# Interface edits in a minibinder against a *Segatella copri* nucleoid-associated protein

The starting design is a helical minibinder of 72 residues directed at a nucleoid-associated protein from *Segatella copri*. All structures and outcomes described here are computed predictions, not experimental measurements.

Target sequence: MSHDENSSSSDAAYWYRDFLDLQELTSDEKNSTTSFKAVKKDLLEPIKKKHKQDYMLLRNRTIAYFRSEGEFDVEHFANVIIGSYVPYDQTLDINDLKAKCLKLPEKYNFDKKFTKKPEVIKDKFKDSIILTQDLELKIKQDIQDIDKVIVGGIDQGDKKYIKIYSEEGYNYASELKRP

Starting design: QSSYKYTPRELREAIRENQHIKAYRILKDIKDELTDEEYQEALRIAEENAKTENGKKFYQLLKMAYLIKKAQ

Folding the sequences together gives this model.
Amino acid sequence: MSHDENSSSSDAAYWYRDFLDLQELTSDEKNSTTSFKAVKKDLLEPIKKKHKQDYMLLRNRTIAYFRSEGEFDVEHFANVIIGSYVPYDQTLDINDLKAKCLKLPEKYNFDKKFTKKPEVIKDKFKDSIILTQDLELKIKQDIQDIDKVIVGGIDQGDKKYIKIYSEEGYNYASELKRP
Amino acid sequence: QSSYKYTPRELREAIRENQHIKAYRILKDIKDELTDEEYQEALRIAEENAKTENGKKFYQLLKMAYLIKKAQ
């Protein structure tokens, strides 16, 4: 009554095949890439033109969340990261964004919870901000605490400006003054 | 925790939370120690939560693990 070789071979084949399929489709790296792309496509890009200021702030909150190590949790992201955001433009419907966020795992096939892998999505943090028709600010890579690096203000004439601390920018701007 | 042994409850929780990588690792650890009742409960939860392609593939994997166990 020896062990059935076909039975052992069948068990190994099933585990090996199904393990490879699952590993190829569901890894923390794949979940990180797919979830970030899904948020950009369905939450951020649709508001970019109509809600430019809110887009920039929500994009920053999104990147800060994905850059931090730890667990991604779609309910936490939707209810806290998106849901606690107070819109600059009051016509932006935060509850709609929350609802869209909760549907993303099924729509784009990623896990509701996984270990974030920021390294595999780091180069997707690039962006550009249009300042005027003639000036664009390019963000070449992730900026930690971007709200402390790029500071908004209003001068005494009610003109809005941004402030960027830059020695090279200062030197350039100082030379623009003519004799 | 290298000496830690997962439990059937932890398998069910990972499935409910849609943590399919974790669910797979737990299943691999305890697949031969689950009772028929524990398999059937995990299968019910996995079927109920199979909304994504990842979840559907895990459900198929769990079904196969149970069928293989029953054939032994």

The binder sits mainly against target loops. Its Glu17 to His20 stretch meets target Asp111 to Lys113, while Glu53 and Asn54 hydrogen-bond to target Asn109. Ile21 rests on target Thr26 and Ser27, and Leu61 on target Trp15.

Each variant derives from the best design so far, called the parent. Residues belong to the binder unless marked as the target's.

## 1. Glu17 to Ser, Leu61 to Glu, Ile68 to His

Together, these edits are likely a setback, and the variant cannot be placed reliably on the target. Ser17 cannot keep the salt bridge to target Lys113, and Glu61 puts a charge where leucine met target Trp15. Either could be costly; Ile68 had no stable contact to lose.

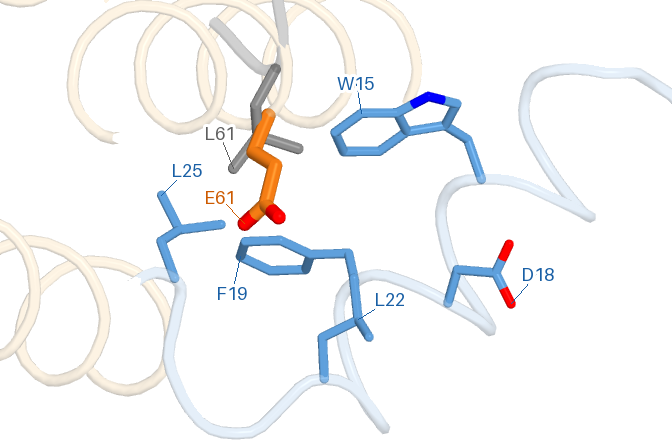
Leu61 to Glu near target Trp15 and Phe19, with the old side chain gray, the new one orange and target residues blue. Each close-up shows one of several predicted models, with close polar atoms joined by dashes; the text follows the consensus of the predictions, so the two can differ.

## 2. Ile21 to Tyr

The Tyr21 variant is expected to bind about as well as the parent, which is retained. On helix 2, tyrosine extends the packing to target Asp28 and adds a backbone hydrogen bond with target Asp111. His20 loses some contact with that same aspartate, perhaps cancelling the gain.

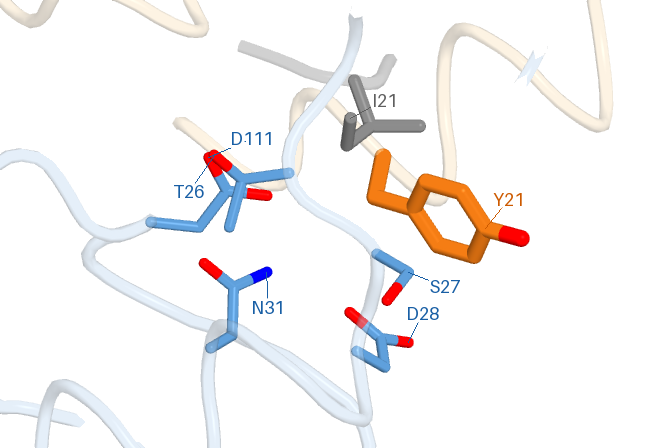
Ile21 to Tyr beside target Thr26, Ser27, Asp28 and Asp111.

## 3. Asn18 to Gly, Leu61 to Ile

This pair is predicted to help binding and is carried forward. Gly18, in a loop, gives up packing against target Lys112 but keeps the hydrogen bond between their backbones. On helix 4, Ile61 only grazes target Phe19, whereas leucine rested on target Trp15. These contacts do not explain the gain, though glycine may ease the loop's turn.

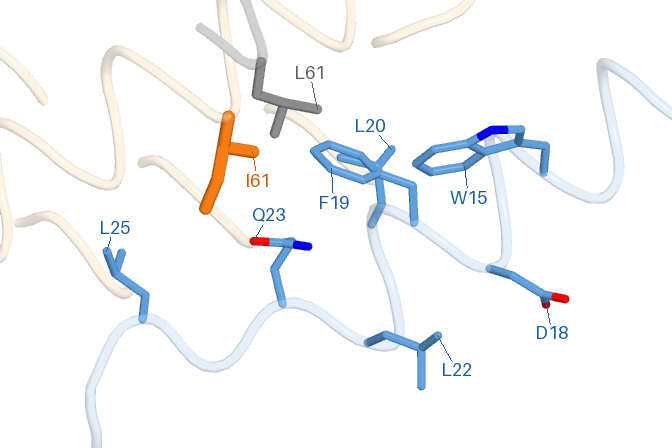
Leu61 to Ile near target Trp15, Phe19 and Leu25.

## 4. Arg25 to Trp, Phe58 to Tyr

These edits are likely a major setback, leaving no dependable binding arrangement. In the parent, Arg25 on helix 2 brushes target Asp28, and Phe58 on helix 4 brushes target Leu25. A bulky indole or an added hydroxyl may fit poorly there, but their effects cannot be separated.

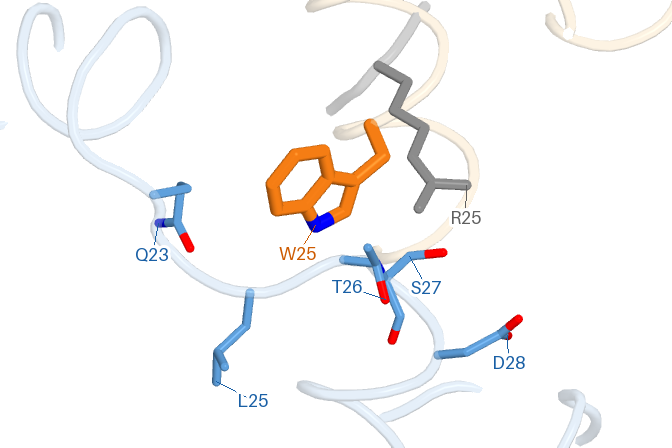
Arg25 to Trp near target Leu25 through Asp28.

## 5. Asp29 to Glu, Glu53 to Lys, Ile61 to Leu

This variant is expected to bind far less tightly than the parent, and its position on the target is uncertain. Beforehand, Asp29 had no lasting contact, Glu53 engaged target Asn109, and Ile61 skimmed target Phe19. Those contacts do not reveal which edit is responsible.

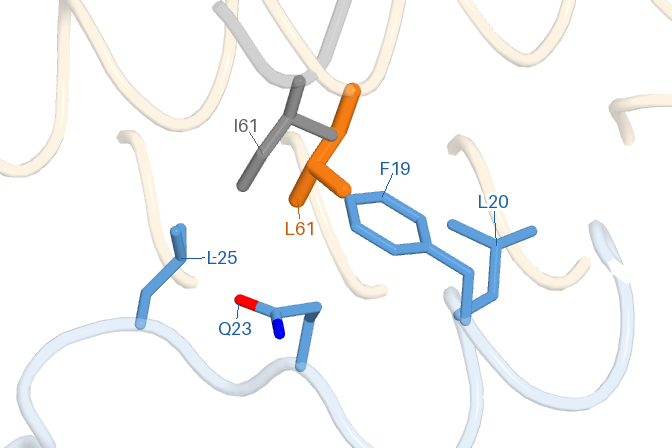
Ile61 to Leu near target Phe19, Leu20, Gln23 and Leu25.

## 6. Ile21 to Phe, Lys28 to Val, Ile68 to Val

The combination is predicted to hurt binding severely, and no convincing complex emerges. Ile21 lay along target Thr26 to Asp28, Lys28 lightly met target Leu20, and Ile68 had no steady partner. Since Tyr21 was tolerated, ring size alone seems an unlikely cause; valine's low helix propensity may contribute.

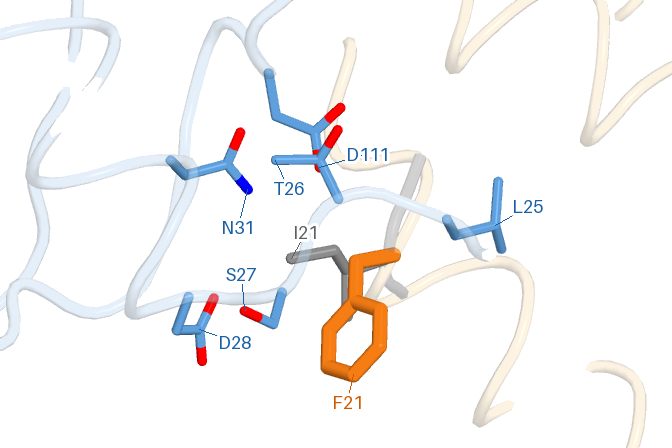
Ile21 to Phe beside target Thr26, Ser27, Asp28 and Asp111.

## 7. Lys31 to Leu

Lys31 to Leu is likely an improvement, and the variant becomes the parent. Lysine made no consistent contact, whereas leucine settles against target Tyr16. Nearby on helix 2, Lys28 now packs against target Leu20, and Asp32 gains a hydrogen bond to target Tyr16 and a salt bridge to target Arg17. A nonpolar side chain here appears to seat the two helices together.

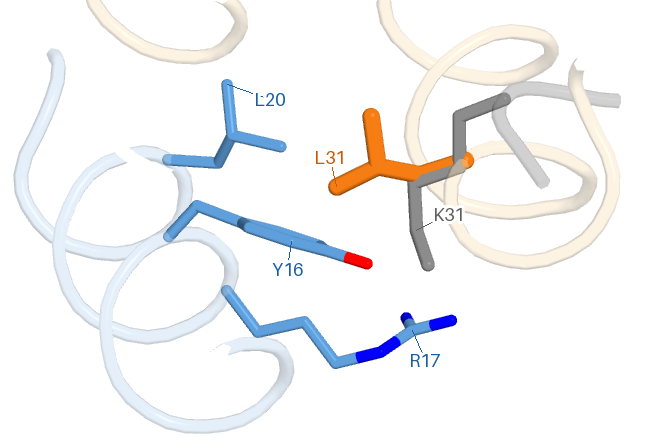
Lys31 to Leu facing target Tyr16, Arg17 and Leu20.

## 8. Glu17 to Tyr, Gly18 to Lys, His20 to Asn

This variant is expected to bind much less tightly than the parent and lacks a well-defined placement. The original residues held target Lys113, Lys112 and Asp111, respectively. Replacing them together removes the salt-bridging acid and may distort the hydrogen-bonded loop.

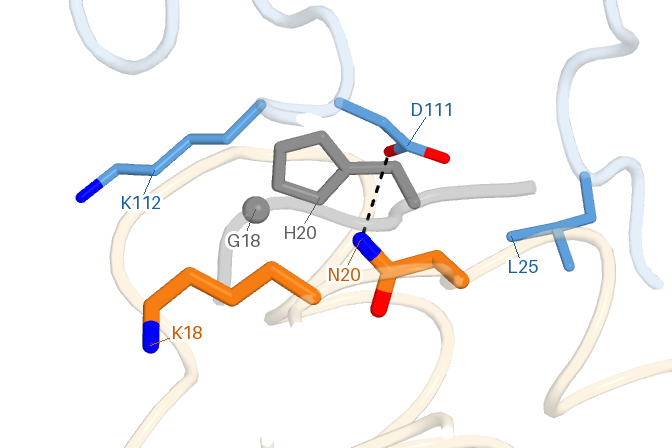
His20 to Asn and Gly18 to Lys near target Leu25, Asp111 and Lys112.

## 9. Tyr24 to Glu, Lys28 to Gln, Asp32 to Gln

These helix 2 edits are likely a large setback. Tyr24 covered target Leu20 and Leu25 and hydrogen-bonded to the former's backbone, while Glu24 scarcely reaches either. The neutral glutamines forfeit the salt bridges from Lys28 to target Asp21 and from Asp32 to target Arg17. Lost packing and lost charge pairing plausibly both matter.

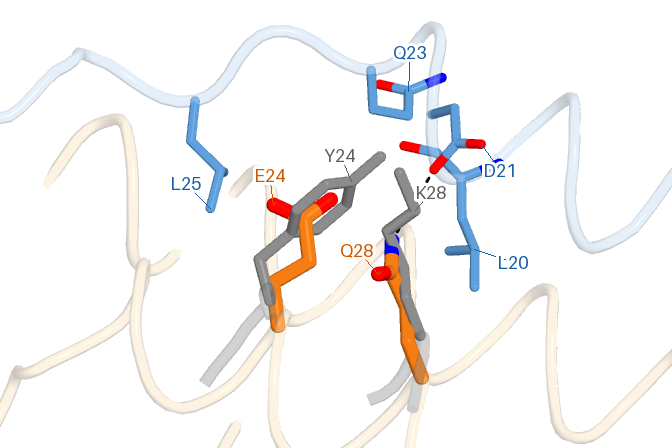
Tyr24 to Glu and Lys28 to Gln near target Leu20, Asp21, Gln23 and Leu25.

## 10. Glu53 to Met

This helix 4 edit is predicted to hurt binding greatly. Methionine keeps glutamate's contacts with target Asn109, so the cause may be indirect. Asn54 shifts toward target Leu25 and Thr26, losing its hydrogen bond to target Asn31 and its backbone bond with target Asn109. His20 also loses its backbone bond with target Asp111.

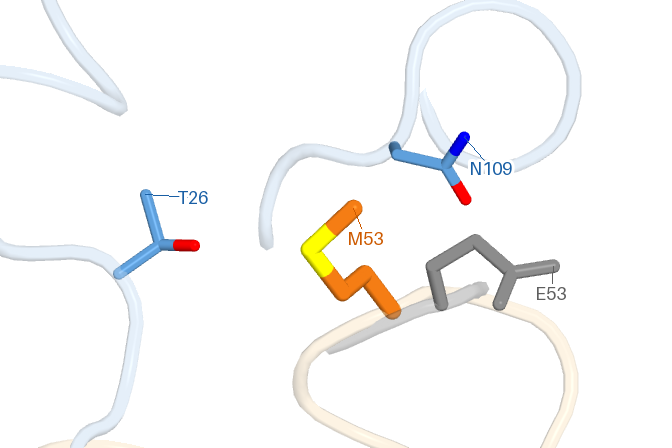
Glu53 to Met beside target Thr26 and Asn109.

## 11. Ser3 to Gly

Ser3 to Gly is likely a wash and is not kept. Neither residue engages the target from this N-terminal loop, consistent with the unchanged prediction.

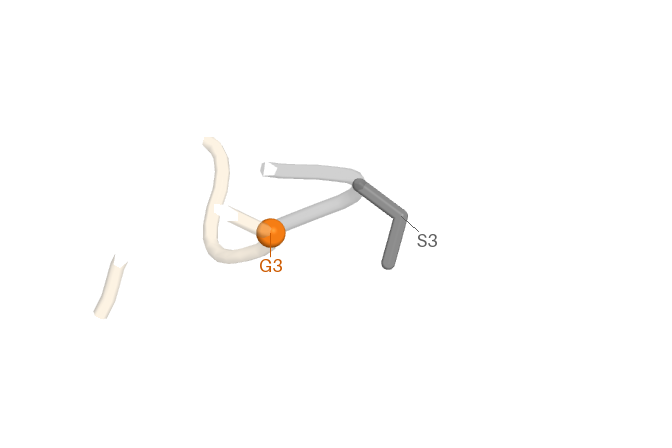
Ser3 to Gly, with no target residue near enough to draw.

## 12. Tyr24 to His, Glu53 to Lys

This variant is expected to bind less tightly than the parent. The smaller His24 keeps the hydrogen bond to target Leu20's backbone but trades packing on that leucine for target Gln23. Lys53 still engages target Asn109. As with Met53, Asn54 releases target Asn31 and His20 loses its backbone bond with target Asp111, which may explain the decline.

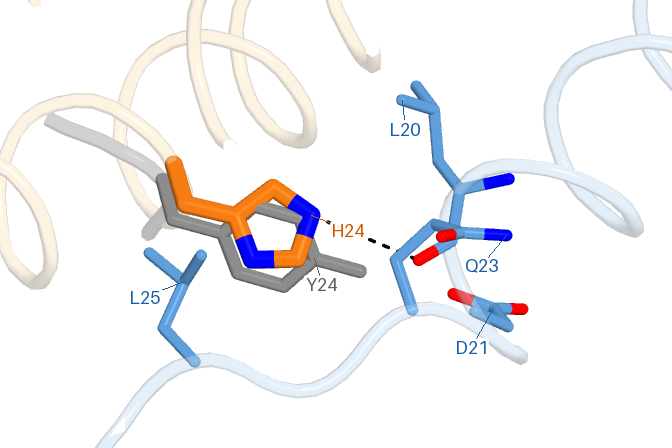
Tyr24 to His near target Leu20, Asp21, Gln23 and Leu25.

## 13. Ile21 to Tyr, Tyr24 to His, Glu53 to Lys

These edits are predicted to help binding, and all are carried forward. Tyr21 retains the packing along target Thr26 to Asp28 and adds a backbone hydrogen bond with target Asp111, while His20 keeps its own. His24 lies against target Gln23 and Leu25, and Lys53 against target Asn109.

Only Tyr21 distinguishes this variant from variant 12. An edit that was neutral in variant 2 thus rescues an unfavorable pair, possibly by steadying the contact with both target loops.

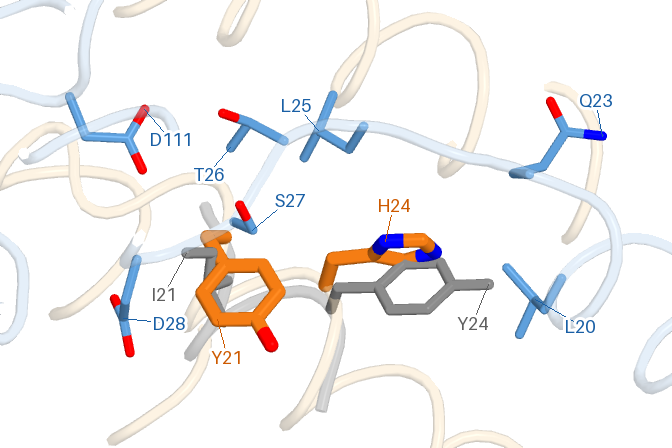
Ile21 to Tyr and Tyr24 to His near target Gln23, Leu25 through Asp28, and Asp111.

## 14. Glu17 to Tyr, Gly18 to His, Asp32 to Arg

This set is likely a severe setback. Tyr17 touches target Lys113 without a salt bridge, while His18 preserves the backbone bond to target Lys112. Arg32 meets target Ala13 in place of target Tyr16 and Arg17. Removing acids opposite basic residues is a plausible cause, although no edit is isolated.

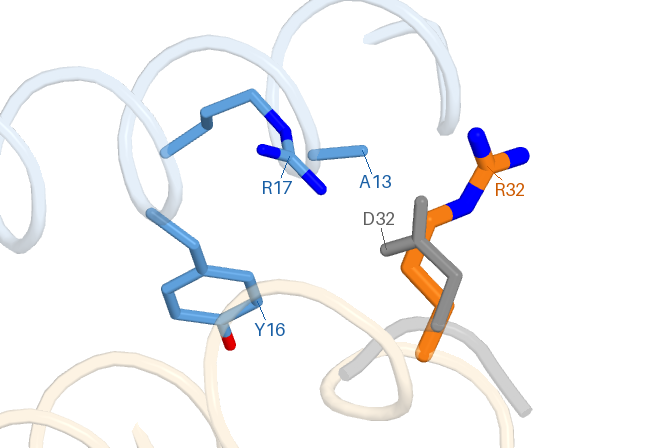
Asp32 to Arg near target Ala13, Tyr16 and Arg17.

## 15. His20 to Phe, Leu31 to Lys

This variant is expected to bind far more weakly than the parent. Phe20 keeps the backbone bond with target Asp111 and adds packing there. Lys31 abandons target Tyr16 and Leu20, and Asp32 loses its hydrogen bond to that tyrosine. Variant 7 points to the loss of leucine as a cause, though Phe20 may contribute.

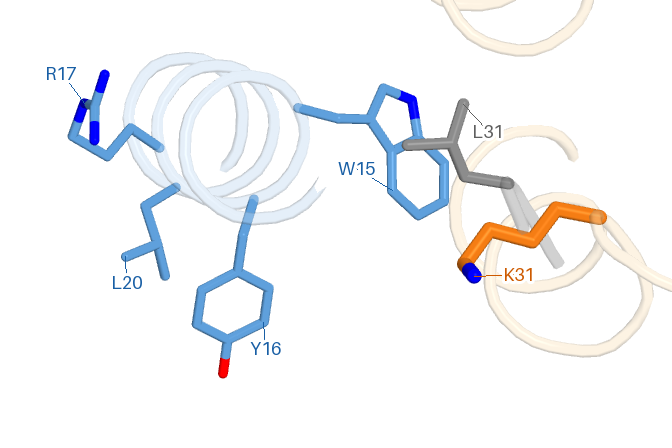
Leu31 to Lys facing target Tyr16, Arg17 and Leu20.

## 16. Lys28 to Glu

This charge reversal is predicted to hurt binding sharply. Glu28 keeps lysine's backbone bond with target Arg17 and its packing against target Leu20, but brings a negative charge close to target Asp21. Repulsion probably loosens helix 2, where His24 loses target Gln23 and Leu27 loses target Leu20.

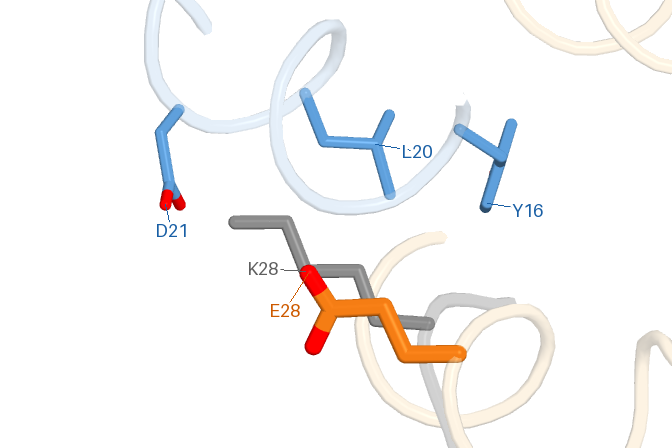
Lys28 to Glu near target Tyr16, Leu20 and Asp21.

## The final design and what the target favors

Variant 13 is the best overall, with a confidently modelled interface and far better predicted binding than the start. Its edited residues are Gly18, Tyr21, His24, Leu31, Lys53 and Ile61.

Final design: QSSYKYTPRELREAIREGQHYKAHRILKDILDELTDEEYQEALRIAEENAKTKNGKKFYQILKMAYLIKKAQ

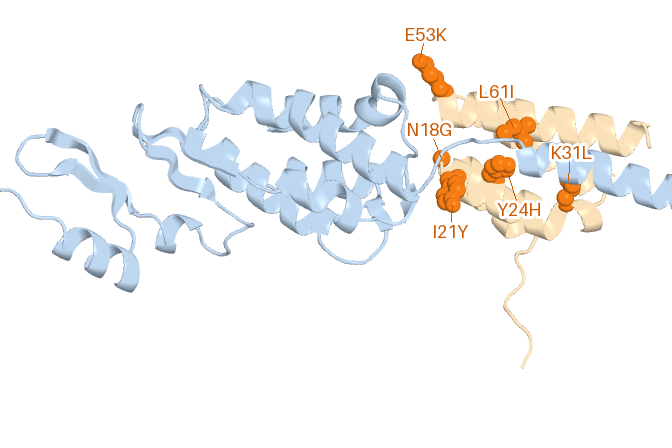
The final complex, with the target pale blue, the binder pale orange and side chains that differ from the start as orange spheres.

The predictions favor a nonpolar face against target Trp15, Tyr16, Phe19 and Leu20. Leu27, Leu31, Met64, Ala65 and Ile68 supply it, with the clearest evidence for Leu31. Beside it, Phe58, Ile61 and a ring at position 24 cover target Leu25. Complementary charges appear useful around this packing: Lys28 near target Asp21, Asp32 against target Arg17, and Glu17 against target Lys113.

Along target Asn109 to Lys112, the models favor hydrogen bonding from Gly18, His20, Tyr21, Lys53 and Asn54, with the His24 and Lys53 pair paying off only alongside Tyr21. They argue against an acid at position 28, lysine at 31 and methionine at 53, and, less directly, against removing the acids at 17 and 32.